# Design review: a nanobody against a Cellulomonas STAS domain protein

The starting design is a nanobody that sits across strands and neighboring loops of a STAS domain-containing protein from Cellulomonas, using all three CDRs and part of its framework.

Starting design: QVQLAESGGGLVQAGGSLRLSCAASGRDSRILRLGWFRQAPGKERDFVAGIFPANPGAYYADSVKGRFTITRDNYKNTLYLQMDSLKPEDTAVYYCKGIGLDLQDTEPSHVWGQGTLVTVSS

Target: MTTTLLDHRAAGCPPAEPLDAGDWLTATLRPTGALGREDAVRLADVLGPLSASASLVIVDLGAARIASRRVAAVLDDAGARLEHRGGGLICVNVDPDDRTHLTDAGGHAVVVDAPPSAGPDDLDDQD

The predicted pose of the binder on its target:
């Protein structure tokens, strides 16, 4: 199982920068499938550098399930490291059954619900 | 896509206070981070203060800790920066910045306001 997308706008592979060194750097991960123990190793390998260089990490779980508590622990650990630096890790599109895995791991991988104005809200600027 | 508009800048004497506002408009982006940056003449843009709506707490540059307070009014969708004990070194154009994510987008949006000038006279 592999990560499908990374989004490094500003610095790709920069030296570690303080969180407040100009632009906020973001990274987005979109894993797929049932994430097991070996996926936890790959996630940790990706999240280590990202948590050192980005201030916000977004993990989109819309095409994934958490199939190992080790995956939740890896996400939680990265979130905690980011929070220590004044940043954060958020998970979006999390299956309702998987949310408890994230809160049980420590709650540092913060689950964010869908926006209150669902779907194509760009279309209702005026509505 | 989120649009941001700053207001509240002006001329104030050293030791004074100002409150900046950043009104967020436009629909459908989850706001993942909001904050303030500033750019003094001839200098790079510097982080001032920020929040993650999903996490508790606010984060401040060392140079403003204890003097500036960032808050958000979720009902008005407005970010505030209360600036107390202002110094001439705080003179800058202050920018609101947001990071949002639409449900349909594959990457977050980085949005800046147009800026509001704060001048602190000695």
């Amino acid at each position: 199982m592999t990560t499908t997308l990374l989004d490094h706008r500003a610095a790709g592979c920069p030296p570690a920068e303080p969180l407040d060194a100009g632009d906020w750097l973001t990274a987005t991960l979109r894993p797929t499938g049932a994430l097991g123990r070996e996926d936890a190793v790959r996630l940790a390998d990706v999240l280590g550098p990202l948590s050192a260089s980005a201030s916000l990490v977004i993990v989109d779980l819309g095409a994934a399930r958490i199939a190992s508590r080790r995956v939740a622990a890896v996400l939680d650990d990265a979130g905690a490291r980011l929070e220590h630096r004044g940043g954060g890790l958020i998970c979006v599109n999390v299956d309702p059954d998987d949310r408890t895995h994230l809160t049980d791991a420590g709650g540092h991988a913060v689950v964010v619900d869908a926006p209150p104005s669902a779907g194509p809200d760009d279309l209702d600027d005026q509505d | 896509q989120v649009q941001l508009a700053e207001s509240g800048g002006g001329l104030v004497q050293a030791g004074g206070s100002l409150r900046l506002s950043c009104a967020a408009s436009g629909r459908d982006s989850r706001i993942l981070r909001l904050g303030w940056f500033r750019q003094a003449p001839g200098k790079e843009r510097d982080f001032v203060a920020g929040i993650f709506p999903a996490n508790p707490g606010a984060y401040y540059a060392d140079s403003v800790k204890g003097r500036f307070t960032i808050t958000r009014d979720n009902y008005k969708n407005t970010l505030y920066l209360q600036m107390d004990s202002l110094k001439p070194e705080d003179t800058a154009v202050y920018y609101c910045k947001g990071i949002g994510l639409d449900l349909q987008d594959t990457e977050p949006s980085h949005v800046w306001g147009q800026g509001t000038l704060v001048t602190v006279s000695s």

Numbering is sequential along each chain, with no antibody scheme. Binder R33, F37, F47, K97 and I99 surround target W24, while CDR2 lies against target G86 to G88 and V110. All structures and outcomes here come from computation, and none from an experiment. Each variant is built on the best design so far, called the reference, and compared with it.

## F52H/N55T/I99H

In CDR2, F52 rests on target L56, G87 and G88, and N55 on V110; I99 in CDR3 meets target W24 and L56. The changes are predicted to weaken binding. No reliable pose emerges, but two polar histidines may suit the hydrophobic surface around L56 poorly.

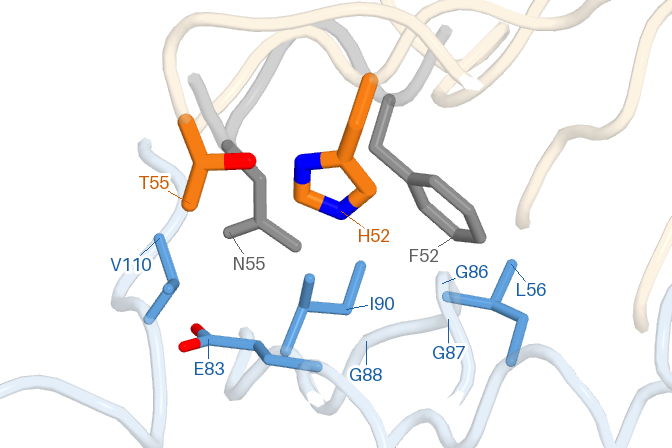
F52H and N55T near target L56, G88 and V110, with old side chains gray, new ones orange and target residues blue. These views use one predicted model apiece and draw its polar contacts as dashes; the text follows the consensus of the predictions, so the two can differ.

## R30N/G35V/P108G

Binder R30 in CDR1 lies along target V112 to P115, hydrogen-bonding to the D113 backbone. G35 grazes target W24, and P108 in CDR3 contacts target I58. This combination is computed to be unfavorable. Its placement is uncertain, though glycine might loosen CDR3.

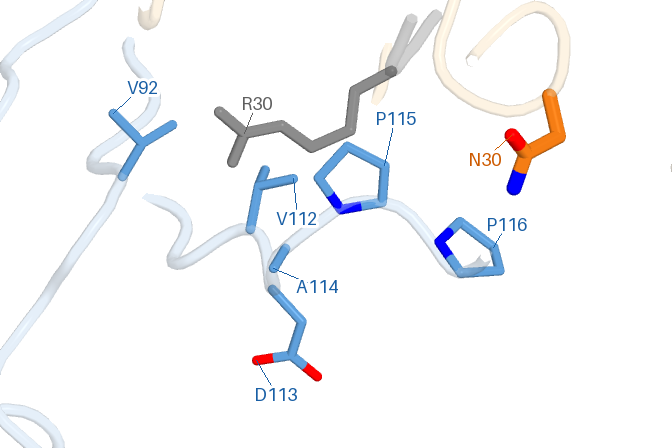
R30N beside target V112, D113, A114 and P115.

## G50A/N55D/Y59F/L101Q

Binder N55 and Y59 contact target V110 and G86, respectively, while G50 and L101 only brush target W24 and P115. The variant is predicted to impair binding. Without a dependable pose, repulsion between D55 and the acidic target is only a possibility.

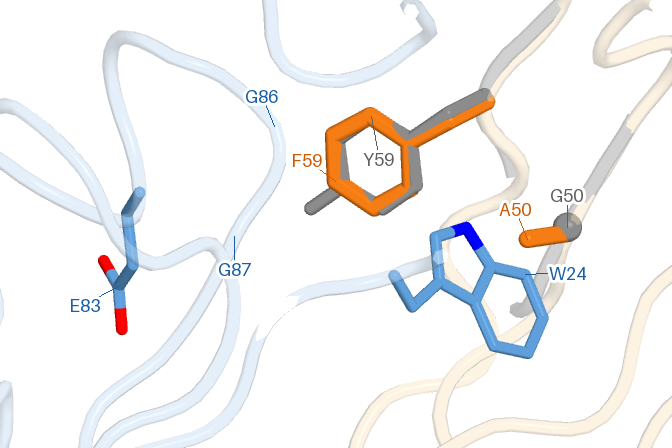
Y59F and G50A near target W24, E83 and G86.

## R30A/N55R/T106I/P108A

Binder R30 leans on target V112 to P115, N55 on V110 and P108 on I58. The backbone of T106 in CDR3 hydrogen-bonds to the target's own R30. These changes are predicted to strengthen binding, and the variant becomes the reference.

In a shifted pose, R55 forms a salt bridge with target E83 and a hydrogen bond to the G87 backbone. I106 keeps the backbone bond and adds packing against target D60 and V92. A108 meets target T26, A30 barely reaches target P115, and L32 leaves target I90. The charge pair and added nonpolar surface plausibly outweigh the losses, although no change is tested alone.

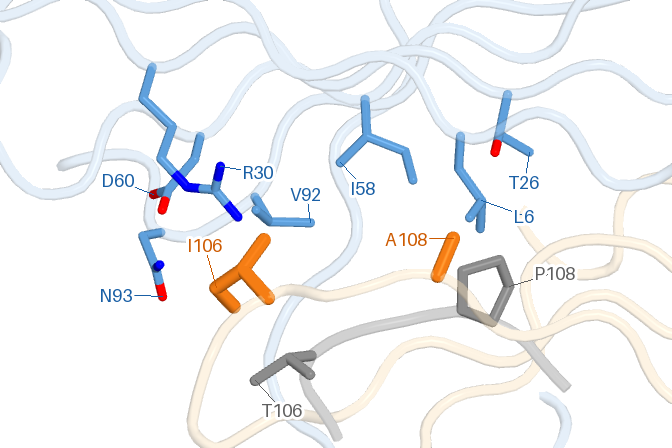
T106I and P108A among target T26, R30, I58, D60 and V92.

## G26Q/S29D/R33N/G35K

Within CDR1, G26 and S29 have no lasting target contact and G35 skims target W24. R33 lies against W24 and hydrogen-bonds to the target G86 backbone. The set is predicted to destabilize the complex greatly. No clear pose results; asparagine may be too short to replace R33, and lysine may crowd W24.

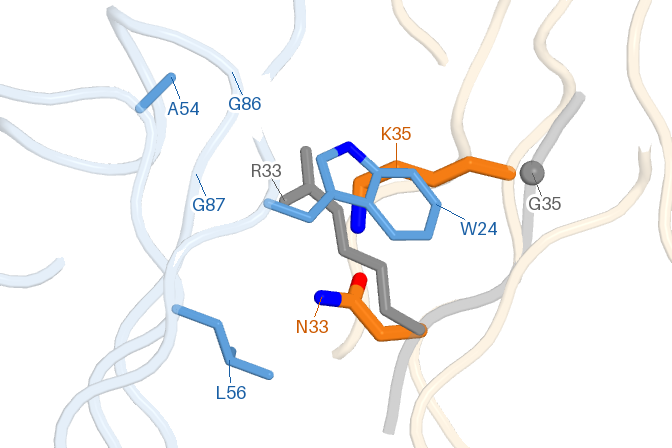
R33N and G35K near target W24 and G86.

## L32I/G98D/I106V

L32 in CDR1 contacts target L56, I58 and V112, I106 engages target R30, D60 and V92, and G98 has no steady partner. The variant is computed to be strongly unfavorable and cannot be placed reliably. Two changes are conservative, so suspicion falls on the new charge at 98, but altered packing could also matter.

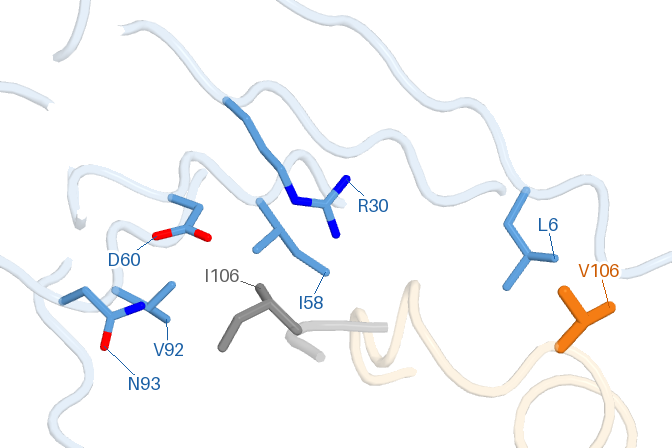
I106V beside target R30, D60 and V92.

## R33V/F52L/Y59F

Binder R33, F52 and Y59 together cover target G86 to G88, with R33 also on W24 and F52 on L56. Replacing them is predicted to diminish binding sharply. The new contacts are unresolved, but valine cannot supply arginine's side-chain hydrogen bond, and leucine lacks a flat ring to lay over glycines.

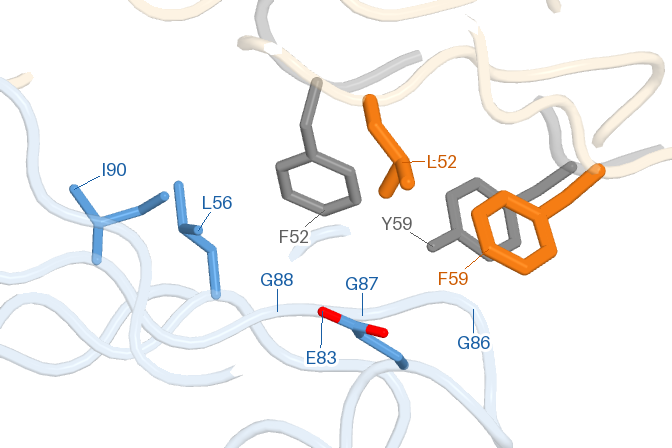
F52L and Y59F near target L56 and G86 to G88.

## A30K/K97I/I99F

Binder A30 grazes target P115. In CDR3, K97 and I99 both press on target W24, and I99 also reaches T26 and L56. The changes are predicted to weaken binding substantially. No trustworthy pose is available, though phenylalanine may be too bulky beside W24.

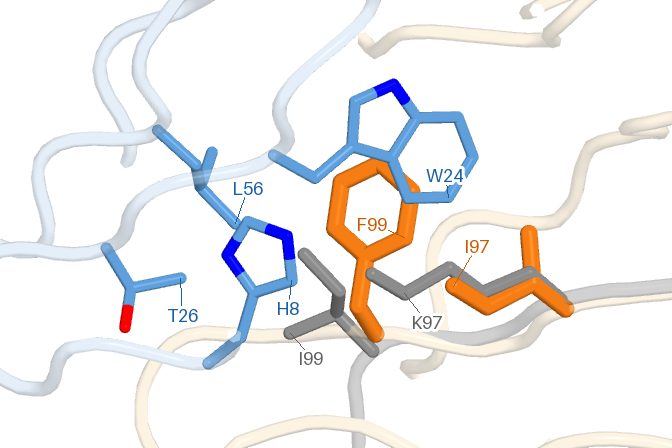
I99F and K97I around target W24, T26 and L56.

## L32D/A54K/R55S/K97V

Binder L32 sits on target L56, I58 and V112, and A54 lightly touches V110, V112 and Q126. R55 pairs with target E83, and K97 meets target W24. This set is computed to be highly unfavorable, with no settled pose. Likely costs are the loss of the salt bridge and a carboxylate facing hydrophobic strands.

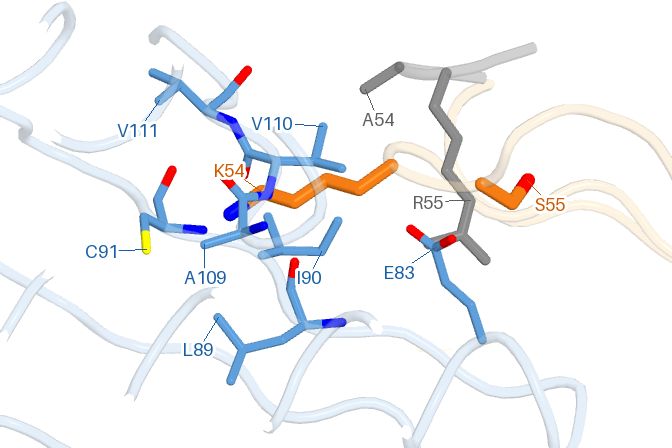
R55S and A54K near target E83, I90 and V110.

## I31L/K97H/D105I

I31 in CDR1 makes no steady contact, K97 rests on target W24, and the D105 backbone hydrogen-bonds to target R30. The variant is predicted to boost binding greatly and becomes the reference.

H97 stays on W24, while neither L31 nor I105 holds a target contact. The pose shifts: binder L32 trades target L56 and I58 for I90, F47 gains target G86, F52 gains target E83, and R33 leaves W24. Histidine's ring may fit the tryptophan better, or the other changes may reshape the loops. The contacts alone do not explain so large a gain.

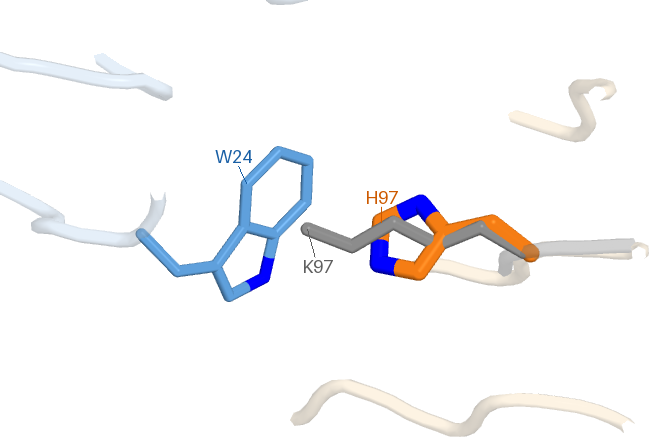
K97H beside target W24.

## L32M/L101K/I106N/A108N

Binder L32 now contacts target I90, and I106 contacts V92. L101 skims target I58, I90, V92 and V112, and A108 skims T26, L56 and I58. The changes are predicted to impair binding severely. The pose is uncertain, but three polar or charged side chains probably suit this largely hydrophobic face badly.

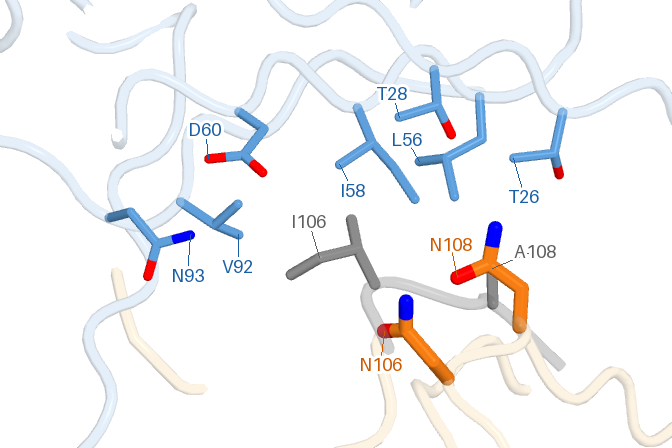
A108N and I106N near target T26, I58 and V92.

## F52W/H97K/I106N

Binder F52 lies on target E83, I90 and V110, H97 on W24, and I106 on V92. Together the changes are predicted to destabilize the complex markedly.

W52 hydrogen-bonds to E83 and contacts target G88, I90 and V110. K97 retains W24, but N106 only brushes target T28 and I58. As the pose moves, R33 switches its bond from target G86 to G87, Y59 loses its bond to G87, and I99 leaves target L56. Lost hydrophobic packing may outweigh the new bonds.

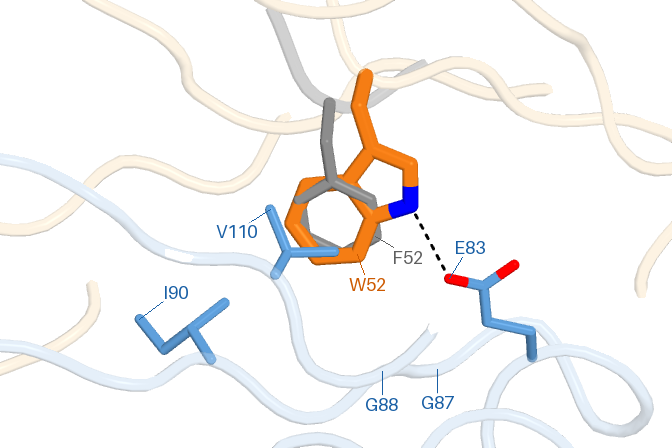
F52W among target E83, G88, I90 and V110.

## R55Y/Y59F/I106E/A108L

Binder R55 pairs with target E83, bonds to the G107 backbone and touches V110. Y59 contacts E83 and bonds to the target G87 backbone. I106 rests on target V92, and A108 grazes T26, L56 and I58. This variant is computed to be very unfavorable. It yields no reliable pose; removing both arginine's charge and the Y59 hydroxyl probably undermines CDR2, while glutamate at 106 may repel target D60.

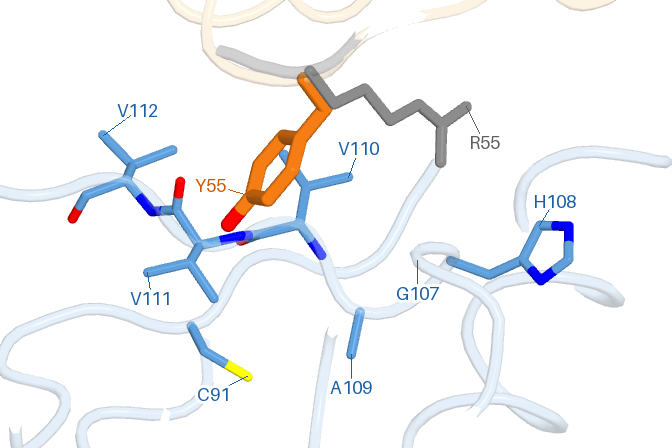
R55Y near target G107, H108 and V110.

## D28G/F52W/A54P/H110D

D28 in CDR1 has no steady partner, F52 contacts target E83, I90 and V110, and A54 skims V110 to V112. H110 in CDR3 sits on target W24. The changes are predicted to diminish binding greatly.

G28 remains unengaged, W52 settles on target L56 and G88 to I90, and P54 meets V110. D110 leaves W24 for target H8 and A10. In the altered pose, binder L32 and R33 regain earlier packing, but F47 loses target G86 and Y59 loses E83 and G87. The larger ring at 52 may displace CDR2, since both tryptophan variants lose the Y59 hydrogen bond.

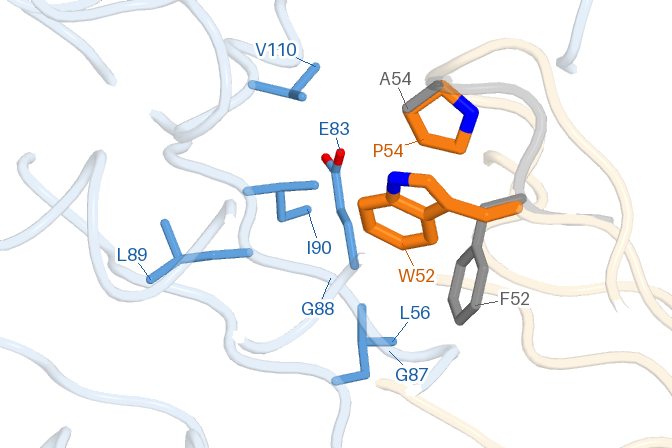
F52W and A54P near target L56, G88, I90 and V110.

## F52I/R55H/I99V/L103F

Binder F52 and R55 both engage target E83 and V110, I99 contacts W24 and L56, and L103 in CDR3 covers target V92 and A114. The variant is predicted to weaken binding considerably.

With the pose shifted, F103 spreads over target V92 and V112 to P115, and binder R33 and F47 gain W24. However, I52 barely reaches the target, V99 loses W24, and Y59 loses its bond to target G87. H55 keeps target G107 and V110 but has no salt bridge. Broader contact at 103 apparently cannot offset these losses.

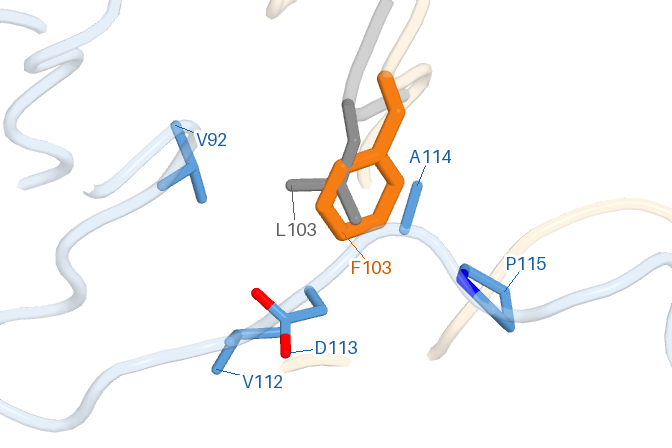
L103F against target V92 and V112 to P115.

## The final design: R30A/I31L/N55R/K97H/D105I/T106I/P108A

The best design combines R30A/N55R/T106I/P108A with I31L/K97H/D105I. Its interface is modelled with confidence, and the changes are predicted to improve binding greatly over the start.

Final design: QVQLAESGGGLVQAGGSLRLSCAASGRDSALLRLGWFRQAPGKERDFVAGIFPARPGAYYADSVKGRFTITRDNYKNTLYLQMDSLKPEDTAVYYCHGIGLDLQIIEASHVWGQGTLVTVSS

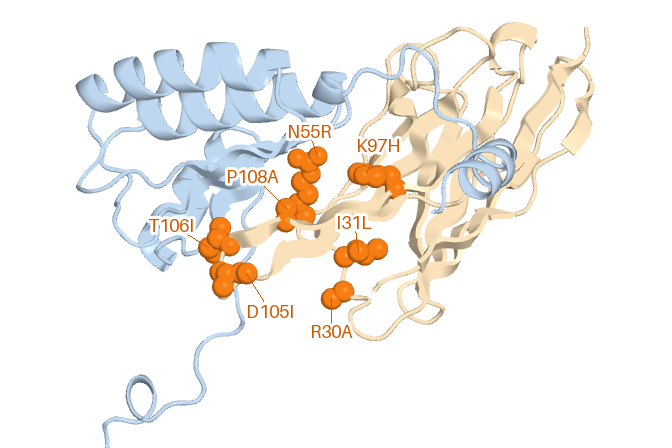
The final complex, with the target pale blue, the binder pale orange and side chains that differ from the start as orange spheres.

## What this target wants from a binder

Because changes always come in groups, preferences at single positions are inferences. In CDR2, the predictions favor a long cation at 55 for target E83, phenylalanine at 52 against target I90 and V110, and tyrosine at 59 to bond with the target G87 backbone. Binder R33, F37 and F47 hold the adjacent target G86.

Around target W24, they favor histidines at 97 and 110 with isoleucine at 99. Along the strands, they favor aliphatic side chains: binder L32 on target I90, and L103 and I106 on target V92.

The predictions argue against polar or acidic residues at 106, resizing 52 or 99, and giving up either R33 or R55. Binder E44 remains close to the like-charged target D23, a possible repulsion that no variant tests.